Side-Chain Choices in a Minibinder Against a Bacterial Four-Helix Bundle

A tryptophan, the only one in the target sequence, presents its broad indole ring at the binding site of a bacterial four-helix bundle protein. The design set against this site is a 70-residue minibinder with two helices joined by a loop. Every structure and outcome here is computed, and none has been measured.

Target sequence: MKTHKDLDVWNKSMELVTAIYQHTKKFPKEEIYGLTNQIRRSAVSVPSNIAEGAARNHNKEYIQFLYIALGSASELETQLLIAKNLHYFNEEQSTLLLDRNDRIRKMLVGLIKSVQNRTP

Starting binder: SEHARAVAQARRDWEQAQRTLRRFLRGARLDRERTGGSGYDDRTTREVTRFLRADVEQARANFLAVRAAN

Backbone model:
Amino acid sequence: MKTHKDLDVWNKSMELVTAIYQHTKKFPKEEIYGLTNQIRRSAVSVPSNIAEGAARNHNKEYIQFLYIALGSASELETQLLIAKNLHYFNEEQSTLLLDRNDRIRKMLVGLIKSVQNRTP
Amino acid sequence: SEHARAVAQARRDWEQAQRTLRRFLRGARLDRERTGGSGYDDRTTREVTRFLRADVEQARANFLAVRAAN
């Protein structure tokens, strides 16, 4: 249950949350309860679900939380693309955030497979 | 009706911010208990907590302002 993969994906997702808050600071004020809120909420949902799932005693429940985290990361990708298309991010910001999020999604898929292999 | 709808939305935003903070704090606490605590990145957890608490405070202030408007 305690694996380096759990910690690594959680740490990376926490770093992404920090970057998201930093890079959304200057979004227009009318987005505070719109796109800004949606992006930040999706970003925070990823590490929150990883940690909550990891605290469960059943690998099946852990997998369920990891799929929720994966869904949040996929939602975040769409929201980042919308922000890019609205010109709220420059190209360097959007590439950085999208690449980090994509890495987290791939790490989540690997973690799900790892947990499935723990439960015969 | 329009005022009532705005108040309801502001309340939902505040409640959602509170749920996000609570779920985050619960996850961080449970993970620390699961891992034994000392290897956890407390600095990053504190920073995200600060962001989430600020979000809750902002949403609370907005709800009170919207409710007070006639």

Each candidate carries one substitution and is compared with the parent sequence, the best design up to that point.

The first candidate has glutamate in place of binder Asp55, a second-helix residue that lies against target Tyr21 and hydrogen-bonds to it. Predicted binding is weaker. Glutamate keeps those contacts and adds a salt bridge to target Arg40, while binder Asp31 pairs with target Lys2. These gains do not explain the decline.

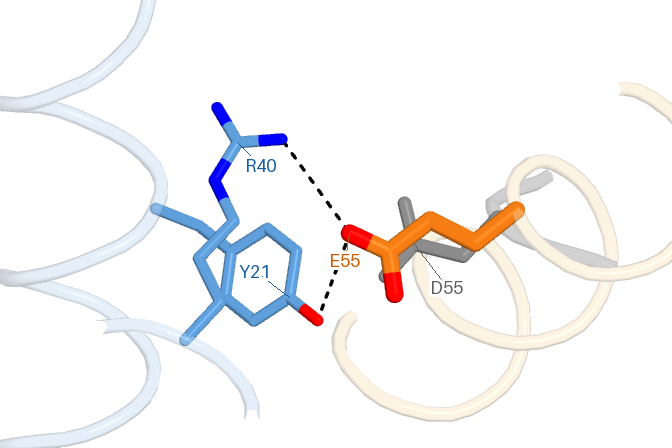
Glutamate in place of Asp55 near target Tyr21 and Arg40, with the old side chain gray, the new one orange and target residues blue. Here and below, any dashes link polar atoms that lie close in one sampled model; some don't hold up in repeat predictions, and the text doesn't count them.

Tyrosine in place of Asp55 offers the same partner, target Tyr21, an aromatic neighbor. The result is much weaker predicted binding. The binder has no reliable placement, possibly because a bulky ring cannot stand in for a short carboxylate.

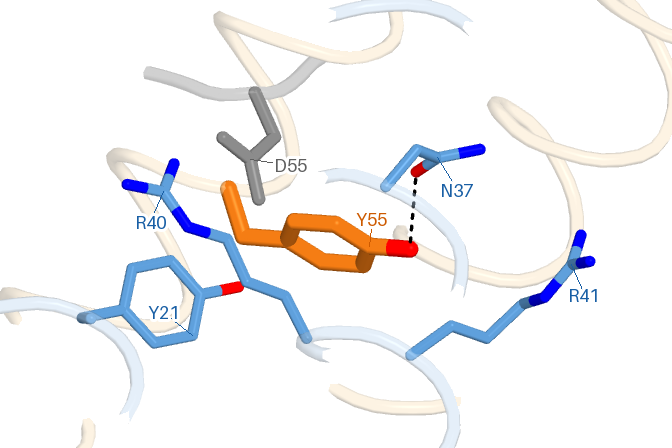
Tyrosine in place of Asp55, with target Tyr21, Asn37, Arg40 and Arg41.

Also on the second helix, tryptophan in place of Glu47 changes a residue that only grazes target Thr18 and Gln22. Predicted binding weakens sharply. The modelled complex is uncertain, and glutamate's faint contacts give no clear reason why.

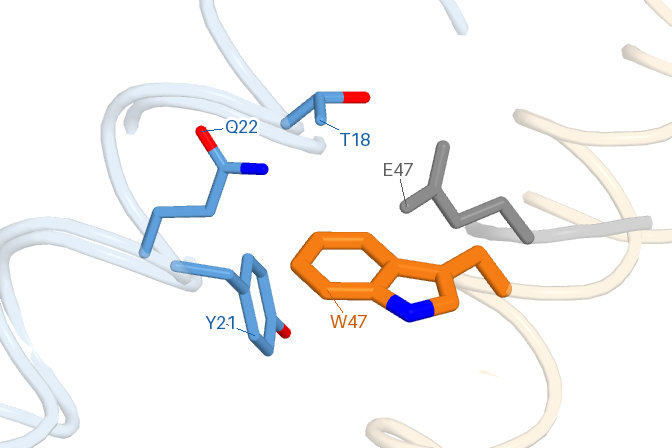
Tryptophan in place of Glu47, beside target Thr18, Tyr21 and Gln22.

Isoleucine in place of Asp55 exchanges the hydrogen-bond partner of target Tyr21 for a branched hydrocarbon. Binding is predicted to be far weaker. No dependable arrangement emerges, perhaps because this side chain cannot accept a hydrogen bond.

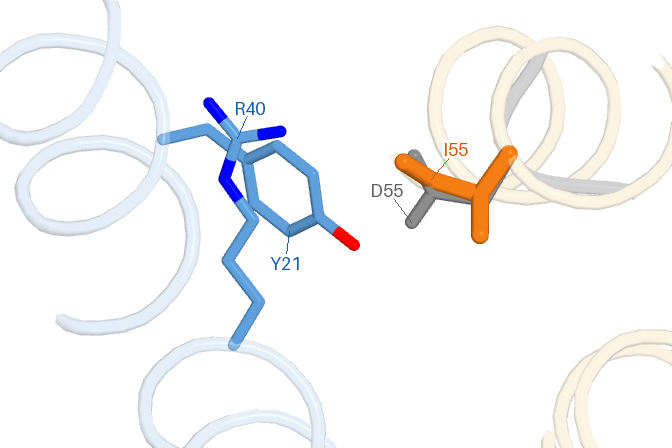
Isoleucine in place of Asp55, overlaid on the parent's pose near target Tyr21 and Arg40.

The next candidate puts tryptophan in place of Val48, which rests on target Met14 and Val17 from the second helix. Here predicted binding is much weaker. The new contacts cannot be trusted, but an indole is plausibly too large for the space valine occupies.

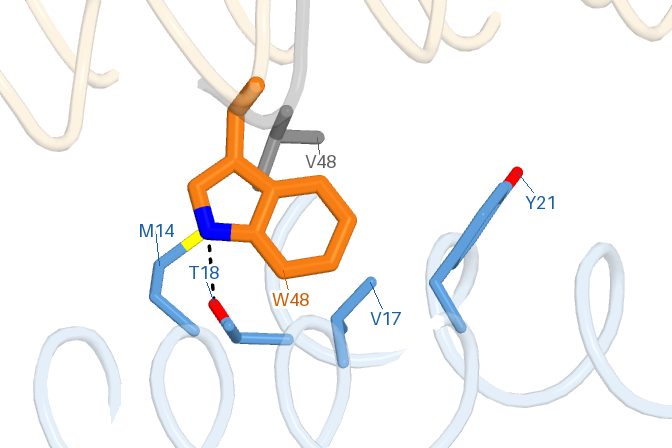
Tryptophan in place of Val48, with target Met14, Val17, Thr18 and Tyr21.

One turn along, isoleucine in place of Phe51 alters the residue lying against target Tyr21. This gives far weaker predicted binding, and the binder's position becomes doubtful. Both side chains are hydrophobic, which suggests that the ring's reach or flat face matters.

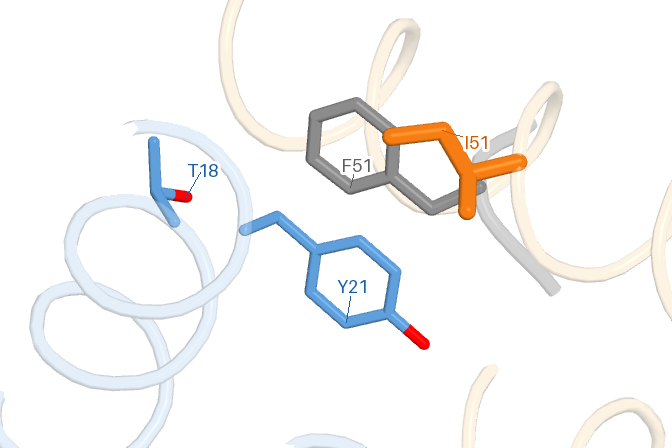
Isoleucine in place of Phe51, near target Thr18 and Tyr21.

On the first helix, methionine in place of Gly27 adds a side chain where the binder scarcely reaches target Ala51. Predicted binding comes out weaker, although methionine meets target Trp10, Met14, Ser48 and Ala51. It may crowd a spot where the helices approach closely.

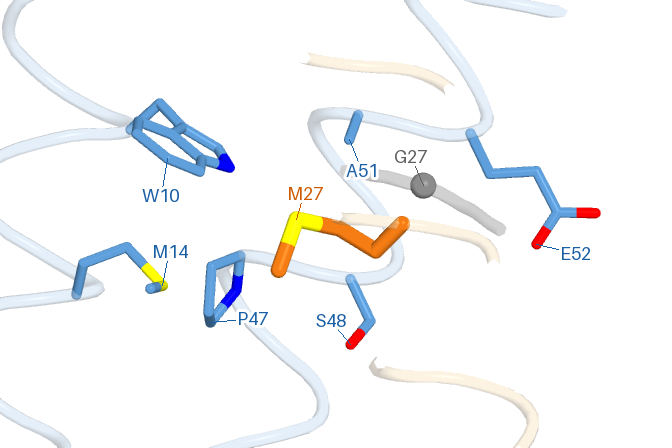
Methionine in place of Gly27, among target Trp10, Met14, Ser48 and Ala51.

Threonine in place of Asp55 puts a hydroxyl where a carboxylate bonds to target Tyr21. The candidate shows much weaker predicted binding. Threonine only brushes target Tyr21 and Asn37, and the hydrogen bond is gone, so polarity alone seems insufficient.

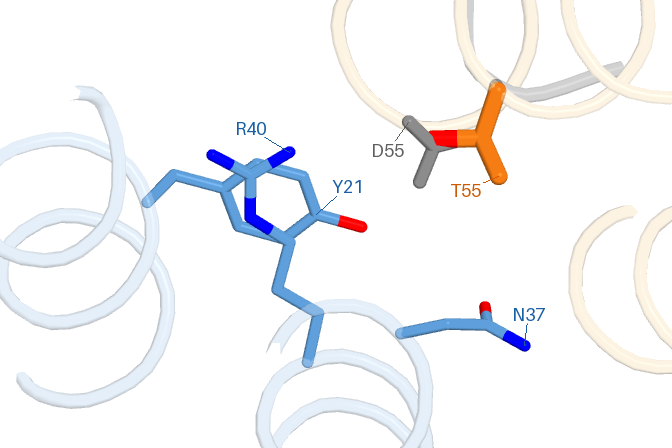
Threonine in place of Asp55, with target Tyr21, Asn37 and Arg40.

Isoleucine in place of Val48 adds one carbon to the side chain facing target Met14 and Val17. Predicted binding is stronger, and this candidate replaces the starting design as the parent sequence. Isoleucine keeps the same partners. Elsewhere, binder Arg26 settles against target Glu52, and binder Ala59 gains a backbone hydrogen bond to target Tyr33. The likely benefit is a fuller fit on the hydrophobic patch with valine's branching preserved.

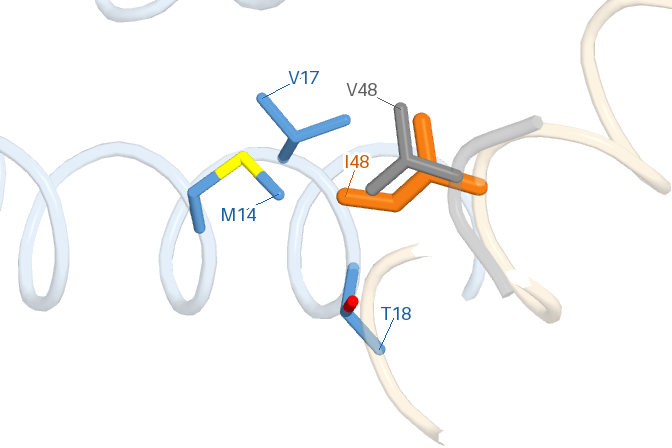
Isoleucine in place of Val48, beside target Met14, Val17 and Thr18.

Proline in place of Phe24 changes a first-helix residue seated on target Met14 and Val44. Predicted binding becomes far weaker. Proline still touches both, but the surrounding contacts shift. Binder Arg23 gains target Ser48 and Glu52, and binder Ala28 meets target Trp10, while binder Gln16, Arg26 and Asp31 lose their packing against target Arg41, Glu52 and Trp10, respectively. Proline lacks a backbone amide hydrogen and probably distorts the helix.

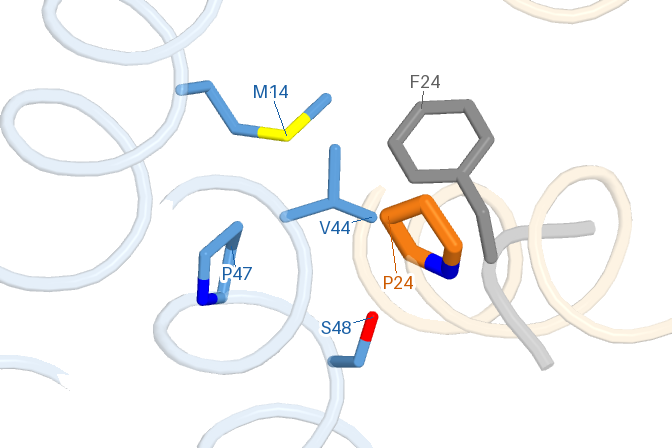
Proline in place of Phe24, with target Met14, Val44, Pro47 and Ser48.

Another candidate has proline in place of Asp55, which in the current parent sequence both bonds to target Tyr21 and forms a salt bridge with target Arg40. Much weaker predicted binding follows. The complex has no credible geometry, plausibly because proline removes the carboxylate and strains the helix as well.

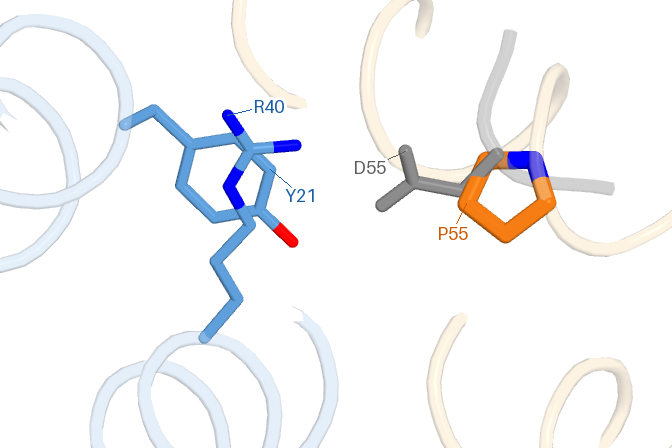
Proline in place of Asp55, near target Tyr21 and Arg40.

Asparagine in place of Asp13 neutralizes a first-helix residue that leans on Tyr33 in a target loop. Binding is predicted to be stronger, and the substitution joins Ile48 in the parent sequence. The contact with the tyrosine persists, so it does not explain the gain. A neutral amide may be easier than a charge to shield from water beside the ring.

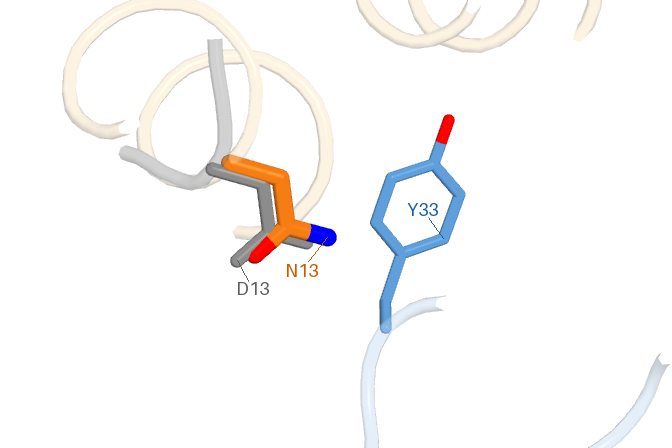
Asparagine in place of Asp13, next to target Tyr33.

On the second helix, isoleucine in place of Ala59 enlarges a residue that touches target Tyr33 and makes a backbone hydrogen bond to it. Predicted binding weakens. Isoleucine still meets the tyrosine, but binder positions 58 and 59 lose their backbone hydrogen bonds to it, and binder Asn13 loses its packing. The added bulk probably displaces the ring.

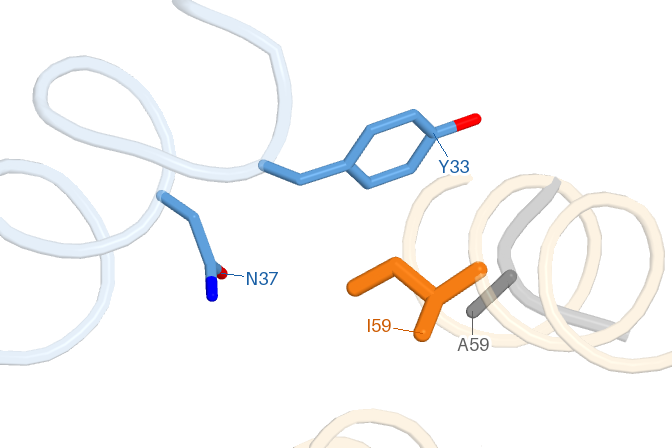
Isoleucine in place of Ala59, with target Tyr33 and Asn37.

Phenylalanine in place of Ile48 brings a ring to the position contacting target Met14 and Val17. Predicted binding is far weaker, with no trustworthy placement of the binder. Together with the tryptophan result, this suggests room for a branched aliphatic side chain but not an aromatic one.

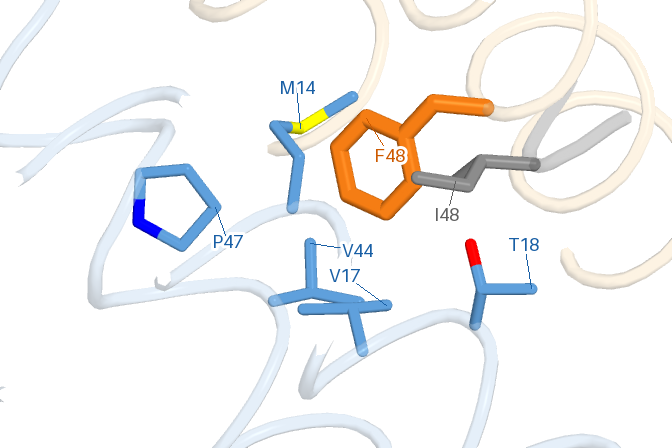
Phenylalanine in place of Ile48, among target Met14, Val17, Thr18 and Val44.

Methionine in place of Asp31 changes a first-helix residue that forms a salt bridge with target Lys2 and lies against target Trp10. The outcome is stronger predicted binding, and the substitution is carried forward. The salt bridge disappears, but methionine contacts target Leu7, Trp10 and Ala51, and binder Thr35 also reaches that leucine. A flexible nonpolar chain appears to suit this hydrophobic patch better than a charge does.

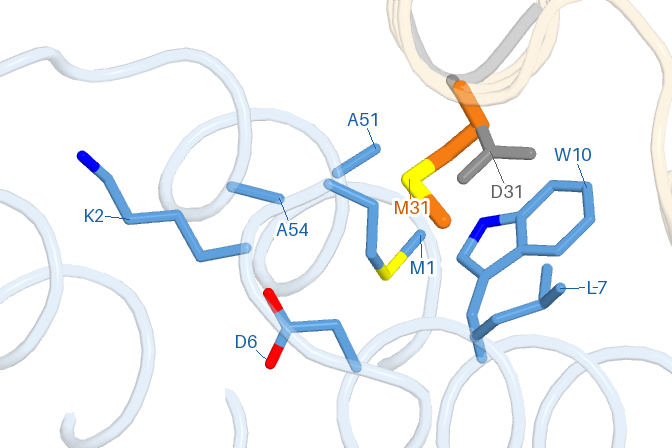
Methionine in place of Asp31, with target Lys2, Leu7, Trp10 and Ala51.

Leucine in place of Arg23 exchanges a first-helix residue that hydrogen-bonds to target Asn49. Predicted binding is essentially unchanged, so the parent sequence keeps arginine. Leucine lacks the hydrogen bond and only skims target Ser48, while binder Arg26 gains packing against target Glu52. Either the bond contributes little or the new packing offsets its loss.

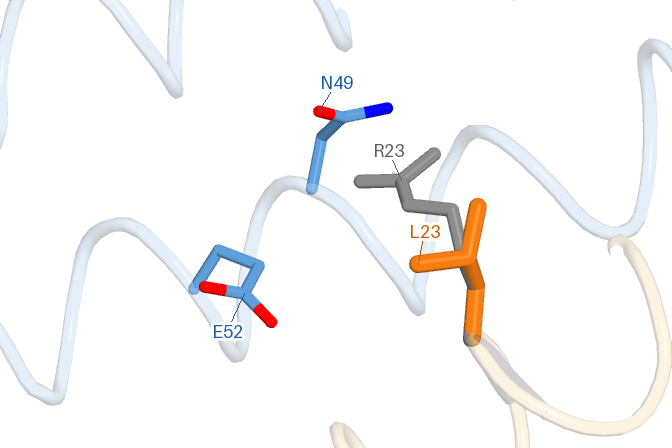
Leucine in place of Arg23, near target Asn49 and Glu52.

The best design overall combines Asn13, Met31 and Ile48. Its predicted binding is much stronger than that of the starting binder, and its interface is modelled with confidence.

Final binder: SEHARAVAQARRNWEQAQRTLRRFLRGARLMRERTGGSGYDDRTTREITRFLRADVEQARANFLAVRAAN

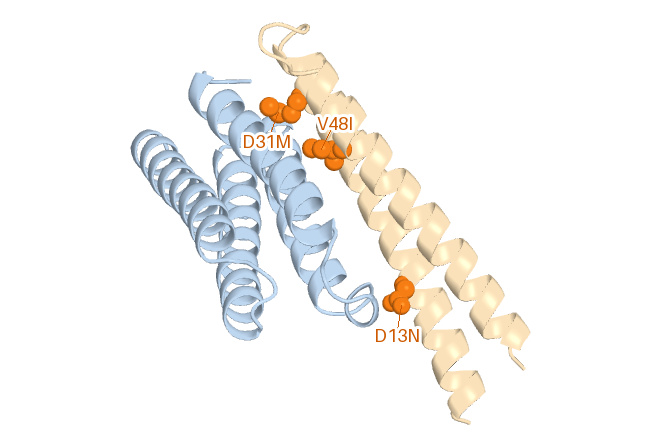
The whole final complex, with the target pale blue, the binder pale orange and the side chains that differ from the start as orange spheres.

Against this target, the predictions favor nonpolar side chains of carefully matched size: binder Met31 against target Leu7, Trp10 and Ala51, and binder Ile48 against target Met14 and Val17. They also favor keeping binder Phe24 on target Met14 and Val44, and binder Phe51 on target Thr18 and Tyr21. At binder position 55, the short carboxylate of aspartate, engaging target Tyr21 and Arg40, outranks every alternative tried. Around target Tyr33, they prefer neutral asparagine at binder position 13 and a small alanine at 59, with the nearby backbone hydrogen bonds intact.

Binder position 23 tolerates either arginine or leucine. Elsewhere in the binder, the predictions discourage proline at the helical positions 24 and 55, aromatic rings at 48, tryptophan at 47, and added bulk at Gly27 or Ala59.